# Substitutions in a minibinder against a Halopiger DUF7344 protein

The target was the DUF7344 domain-containing protein from Halopiger.

Target sequence: MSRSTHHDLLFEALADGHRRRLCAYLADRDGTVEFADACATLCERSQCSRRTLEIELHHVHLPLLADADIIDYTQGADRIEPAENLPVAETILETTAEATCT

Starting binder: SNISPDILEKIAKKVLEKLDSKNNKEVARFLIYGLKNFKESGEVDEEKLSIIYQPIEELAKKIVEKTGDFEPLRELEALA

Here is the predicted structure of the unmutated complex.
């Protein structure tokens, strides 16, 4: 069982503030969200440029969330869908200070 | 910002309070992985590690009680 190469993908996905906020955004909604709307919301909470955030979402954040089965996302699609592990992420996030800190 | 030792402790205690058996294994694995990282880093003192360990152990024992799944408890004990 040295397959501890099975990193906990959920832990890695939730280690970044943008990814935690995206999960909270999705959990507050009832399904598929528009990429543009999610990006606008995250951009309001950070001081990075809209363009930089879009690049990071497409190349880093959404792939990591998808690998952890939190979202379904196809490159080039305008929408982000909840996946099987979003409820697990929601459970974890309910106990953090993310909602309180921001 | 990253998940801190204090946040990991809070998550463990809150999950134990609510005892939602549906996702407890996945949350336990999350917590055990976090504890392992802190222990291996050498940057968190043993007293804090022990404080974090306690609620995770309780969660793992509850998973055994409710489901018969020993894997989280076995993984946690391997860190000791």
């Amino acid at each position: 069982m040295s397959r501890s190469t099975h990193h906990d993908l959920l832990f890695e996905a939730l280690a970044d503030g943008h990814r935690r906020r995206l999960c909270a955004y999705l959990a507050d909604r009832d399904g598929t969200v528009e990429f543009a709307d999610a990006c606008a919301t995250l951009c309001e909470r950070s001081q990075c440029s809209r363009r930089t955030l879009e690049i990071e979402l497409h190349h880093v954040h959404l792939p990591l969330l998808a690998d952890a089965d939190i979202i379904d996302y196809t490159q080039g699609a305008d929408r982000i869908e909840p996946a099987e592990n979003l409820p697990v992420a929601e459970t974890i996030l309910e106990t953090t200070a993310e909602a309180t800190c921001t | 910002s990253n998940i801190s030792p204090d946040i990991l402790e809070k998550i463990a205690k809150k999950v134990l309070e609510k005892l939602d058996s549906k996702n407890n294994k996945e949350v336990a694995r999350f917590l055990i992985y976090g504890l392992k990282n802190f222990k291996e880093s050498g940057e968190v003192d043993e007293e804090k590690l022990s404080i974090i360990y306690q609620p995770i152990e309780e969660l793992a024992k509850k998973i055994v009680e409710k489901t018969g799944d020993f894997e989280p408890l076995r993984e946690l004990e391997a860190l000791a």

All structures and binding outcomes described here were computed predictions, not measurements.

## Round 1: I7M and R29W

Together, I7M and R29W outperformed the starting design in silico. In the binder's first helix, I7 had only grazed target T96, whereas methionine packed against it. In the second helix, R29 had brushed target D8, whereas tryptophan rested on target H7. Either closer fit may have contributed, and the pair became the incumbent.

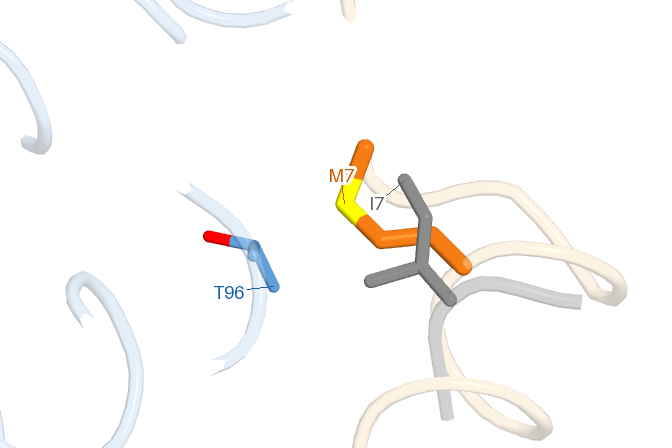
I7M beside target T96, with the old side chain gray, the new one orange and target residues blue. Throughout, dashed lines are the polar contacts of just the one model drawn; the description keeps to bonds found in a majority of the models.

## Round 2: G34V and R74L

G34V with R74L was expected to hurt badly, and no reliable complex emerged. Binder G34, in the second helix, had lain just within reach of target F11, while R74 had made no lasting target contact. Glycine has no side chain, so valine may have crowded a tight space.

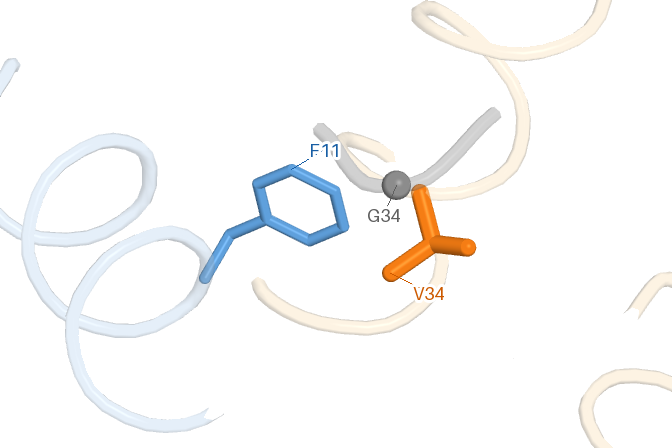
G34V near target F11.

## Round 3: W29R and N37Y

Combining W29R and N37Y left predicted binding essentially unchanged, and the incumbent stayed. The restored arginine only skimmed target H7, where tryptophan had packed. Further along the second helix, tyrosine lay against target F11, as N37 had. A gain from pairing aromatic rings might have offset a loss at position 29.

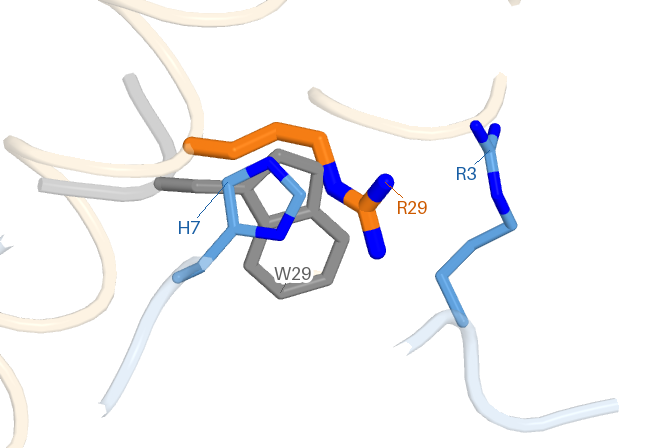
W29R with target R3 and H7.

## Round 4: N2W and Y33N

The variant with N2W and Y33N underperformed the incumbent in silico. In the binder's opening loop, tryptophan replaced glancing contacts with packing on target L14, A15 and R20. N33 kept tyrosine's contacts with target H7 and D8 and hydrogen-bonded to the H7 backbone. However, the binder shifted, and its S1 lost a backbone hydrogen bond to target R20. The new contacts apparently did not make up for the disturbance.

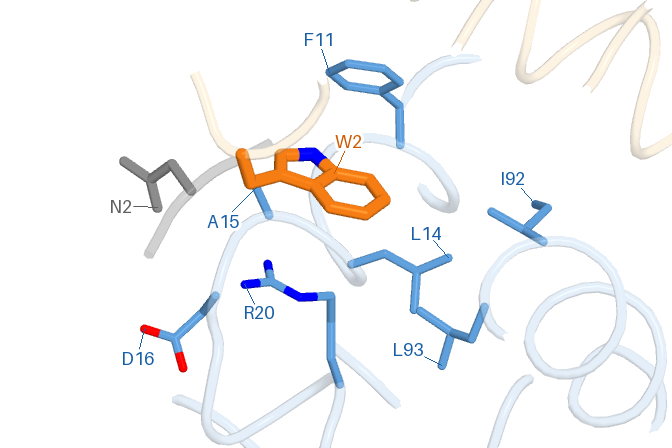
N2W among target F11, L14, A15, D16, R20, I92 and L93.

## Round 5: K14T and G34W

K14T plus G34W was predicted to bind far more weakly, with no dependable placement on the target. Binder K14, in the first helix, had packed on target T95 and formed a salt bridge with target E98. Threonine lacks that reach and charge, and tryptophan at position 34 may have found no room beside target F11.

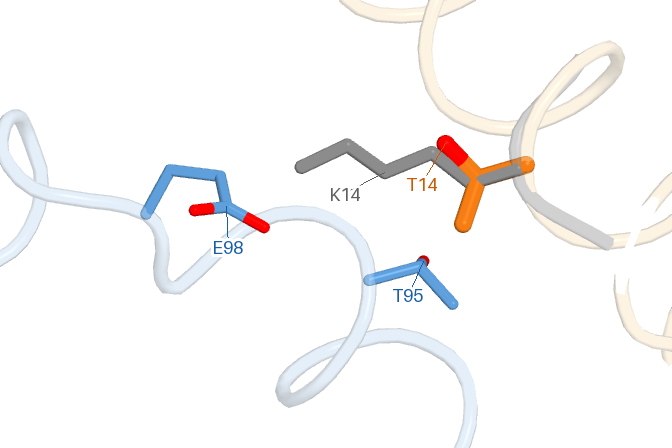
K14T laid onto the earlier design's pose, with target T95 and E98.

## Round 6: K14R and G34Y

Pairing K14R with G34Y was expected to hurt severely, and the binder's placement was again uncertain. Arginine retained the positive charge suited to target E98, so suspicion fell on the tyrosine. Every replacement of binder G34 had accompanied a lost pose, suggesting a need for glycine, although none was tested alone.

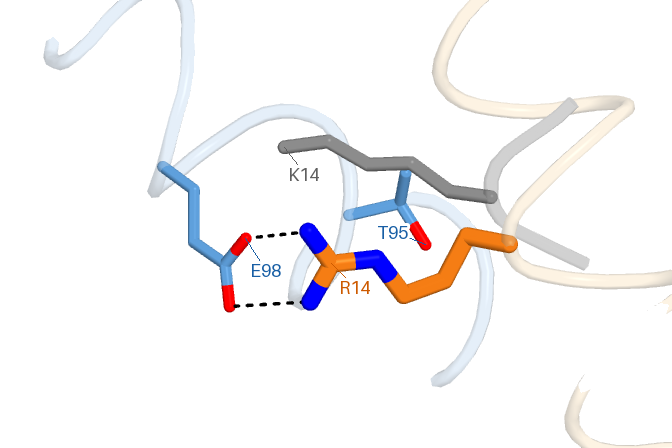
K14R with target T95 and E98.

## Round 7: L8I and I11L

L8I and I11L came out level with the incumbent in silico and were not kept. Both lay in the binder's first helix. Position 8 lost its faint contact with target F11, while position 11 extended its packing from target T96 to I92 and T95 as well. These swaps preserved size and hydrophobicity, which may explain the tolerance.

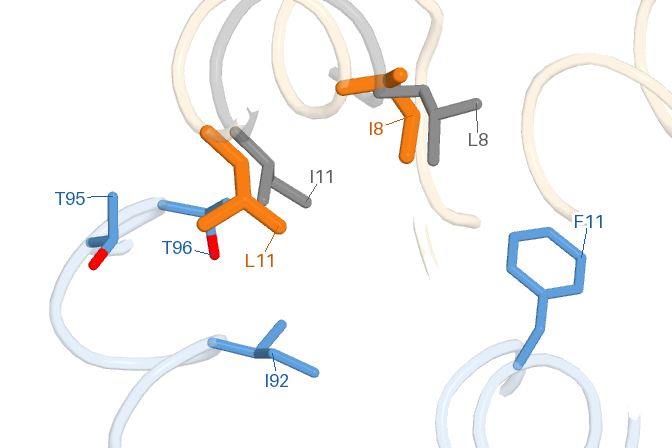
I11L and L8I with target F11, I92, T95 and T96.

## Round 8: I3M and Q54R

With I3M and Q54R, the binder was predicted to bind more tightly, and this design became the incumbent. In the opening loop, M3 kept isoleucine's packing on target F11 and A15, reached target R20, and formed a backbone-to-backbone hydrogen bond with A15. Unbranched, flexible methionine may have let the loop settle closer. Position 54, in the third helix, had no lasting target contact before or after, though an indirect contribution remained possible.

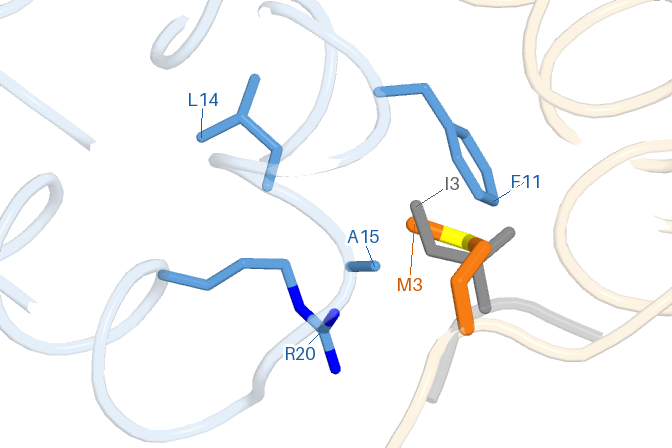
I3M with target F11, L14, A15 and R20.

## Round 9: K10S and F30H

The K10S and F30H variant underperformed by a wide margin in silico and gave no trustworthy complex. Binder K10 had leaned on target A99, and F30, in the second helix, had nestled among target L10, F11, L14 and I92. Smaller, polar histidine probably suited that hydrophobic patch poorly, and serine also gave up lysine's reach.

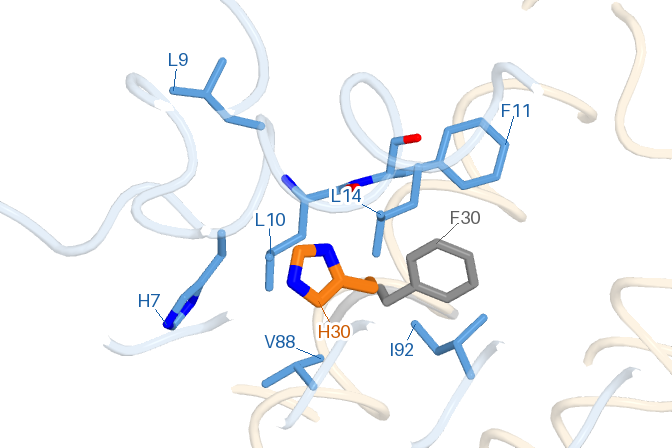
F30H laid onto the earlier design's pose, with target H7, L9, L10, F11, L14, V88 and I92.

## Round 10: W29R and S50K

W29R alongside S50K was expected to hurt. Arginine still packed on target H7, and position 50, in the third helix, stayed clear of the target. Other binder residues even gained contacts, so the contacts offered no clear explanation. Tryptophan's broad ring may simply have been the better partner for histidine.

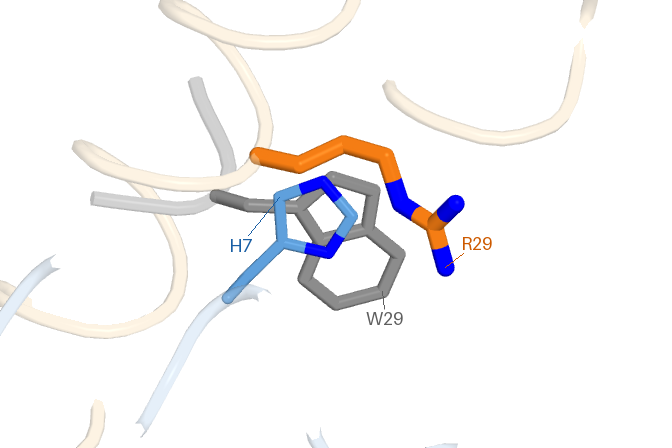
W29R beside target H7.

## Round 11: K14M and F38I

Predicted binding was much weaker with K14M and F38I. Methionine preserved the packing on target T95, while isoleucine at position 38, in the second helix, lost phenylalanine's light touch on target F11. These small changes did not account for so large a drop. Removing a positive charge near target E98 or disturbing the binder's own packing could have contributed.

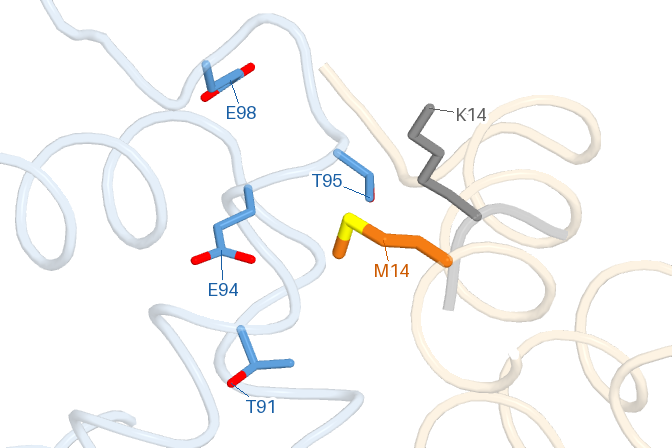
K14M with target T91, E94, T95 and E98.

## Round 12: W29R and F38Y

W29R combined with F38Y underperformed the incumbent in silico. Arginine made only slight contact with target H7, and Y38 no longer reached target F11. Contacts elsewhere rearranged, with binder E26 leaving target V88 and binder M3 moving from target A15 to L14. Either the missing tryptophan or the added hydroxyl might have unsettled the fit.

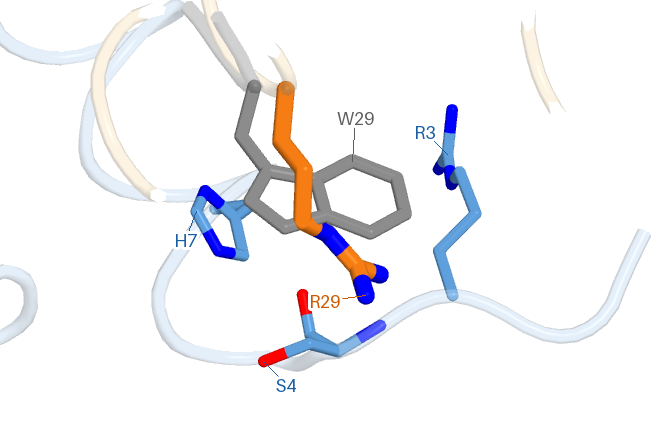
W29R with target R3, S4 and H7.

## Round 13: K18H and N37M

The binder carrying K18H and N37M was predicted to bind more weakly. Position 18, in the first helix, had no persistent target contact in either form. M37 lost the packing that asparagine had made on target F11. Flat groups such as an amide or a ring may suit this spot better than methionine does.

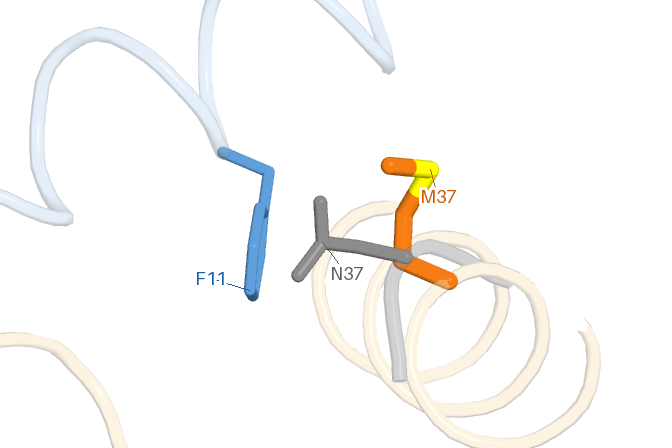
N37M near target F11.

## Round 14: L8F and V27I

L8F with V27I was expected to help, and the pair entered the incumbent. Binder L8 had scarcely reached target F11, but the larger phenylalanine packed against it. In the second helix, position 27 traded packing on target T91 for light contacts with V88, T91 and I92. Binder S1 also gained a hydrogen bond to the target T102 backbone, and binder M7 reached target R20. The aromatic pairing was a plausible source of the gain, though it was not isolated.

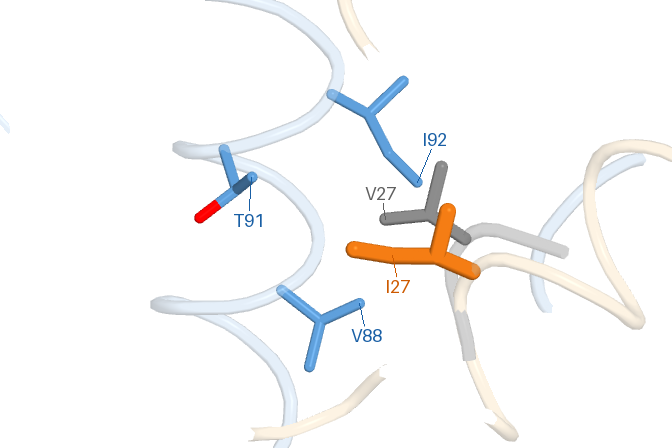
V27I with target V88, T91 and I92.

## Round 15: K14R and Y33H

In silico, K14R and Y33H underperformed the new incumbent. Arginine packed on target T95 as lysine had. H33 kept tyrosine's packing on target D8, added target H7, and hydrogen-bonded to the D8 backbone. The contacts did not explain the decline. The complex did survive K14R here, further implicating G34Y in round 6.

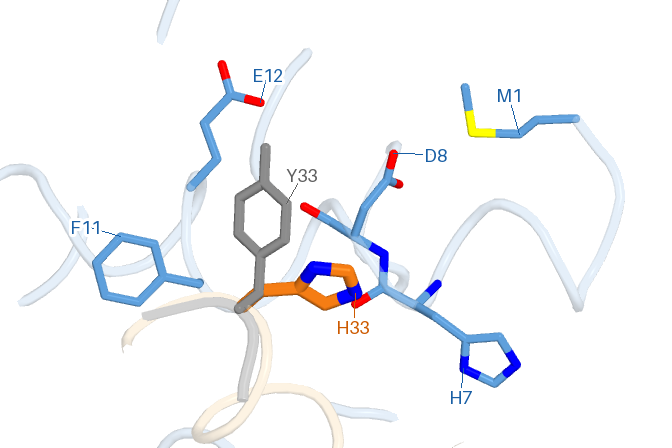
Y33H with target M1, H7, D8, F11 and E12.

## Round 16: W29V and F30I

W29V and F30I together were predicted to weaken binding greatly, leaving no credible pose. Binder W29 had packed on and hydrogen-bonded to target H7, and F30 had covered target L10, F11, L14 and I92. Both replacements were hydrophobic but smaller and branched near the backbone, so they probably could not cover the same surfaces.

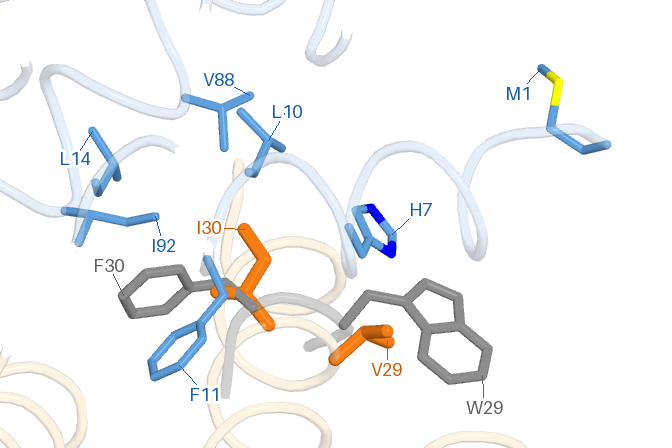
F30I and W29V with target M1, H7, L10, F11, L14, V88 and I92.

## Round 17: I11T and F30W

I11T paired with F30W was expected to hurt. Threonine still packed on target I92, but brought a hydroxyl to a hydrophobic contact. W30 held target L10, F11 and I92 but lost L14, perhaps because its larger ring fitted differently. Binder S1, M3 and M7 also lost contacts with target T102, A15 and R20, respectively.

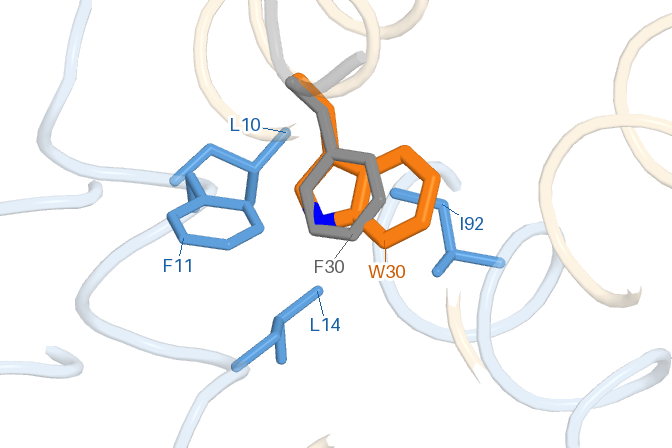
F30W with target L10, F11, L14 and I92.

## Round 18: I11V and Y33V

Weaker binding was predicted for I11V with Y33V. Binder position 11 moved from target I92 to T96, while V33 kept the packing on target D8 and added target F11. Binder S1 lost its hydrogen bond to target T102. Both side chains had shrunk and may have filled the interface less fully.

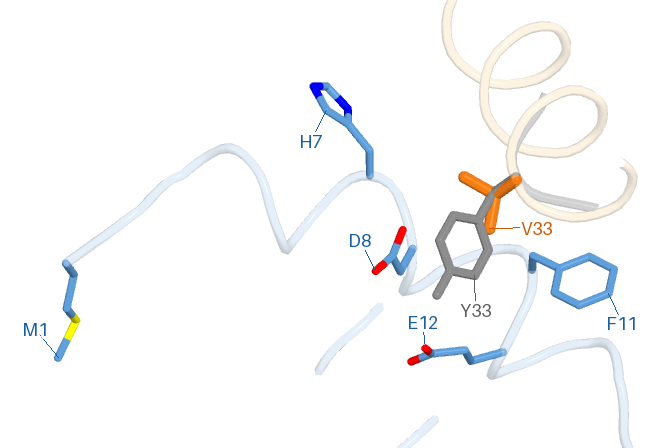
Y33V with target M1, H7, D8, F11 and E12.

## Round 19: F30Y and Y33N

F30Y with Y33N underperformed the incumbent in silico. Y30 retained phenylalanine's contacts with target L10, F11, L14 and I92, but placed a hydroxyl near these nonpolar residues. N33 only brushed target H7, D8 and F11, where tyrosine had packed on D8. Either change could have been costly, and binder S1 again lost its bond to target T102.

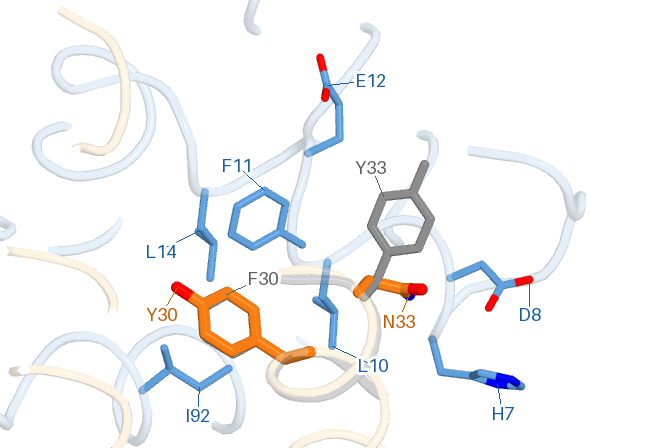
F30Y and Y33N with target H7, D8, L10, F11, E12, L14 and I92.

## The final design

The best design came from round 14 and carried I3M, I7M, L8F, V27I, R29W and Q54R. It was predicted to bind far more tightly than the starting design, with a confidently modelled interface.

Final binder: SNMSPDMFEKIAKKVLEKLDSKNNKEIAWFLIYGLKNFKESGEVDEEKLSIIYRPIEELAKKIVEKTGDFEPLRELEALA

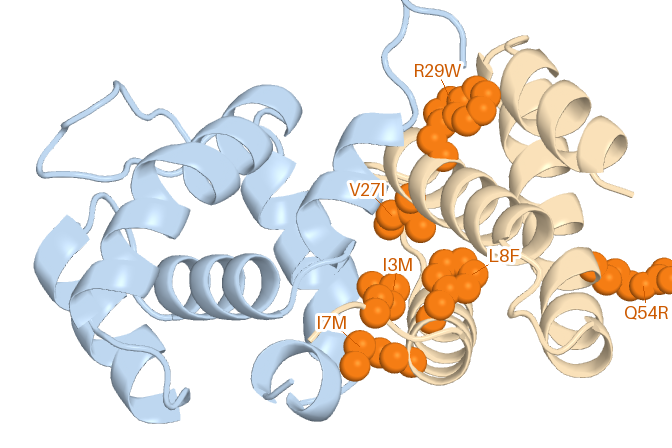
The whole final complex, with the target pale blue, the binder pale orange and side chains that differ from the start as orange spheres.

## What the predictions favored

Because substitutions came in pairs, preferences at single positions remained inferences. The predictions favored covering the target's hydrophobic patch at L10, F11, L14 and I92 with phenylalanine at binder position 30. Binder F8, N37 and F38 surrounded target F11, while W29 and Y33 offered large aromatic faces to target H7 and D8.

Along the binder's first helix, the favored side chains were flexible methionine at position 7 against target R20 and A99, isoleucine or leucine at 11 against target I92, and lysine at 14 against target T95, near E98. Binder V15 also packed on target I92 and T95, and N23 and E26 on target V88. In the opening loop, M3 packed on target A15, and backbone hydrogen bonds joined binder S1 and M3 to target G17 and A15.

The predictions argued most strongly against adding a side chain at binder position 34 or putting a smaller residue at 30. Replacing binder K14, Y33 or F38, shrinking I11, or enlarging F30 also accompanied weaker predicted binding. Extra contacts alone did not ensure a gain, and the favored designs added hydrophobic packing around a preserved aromatic core.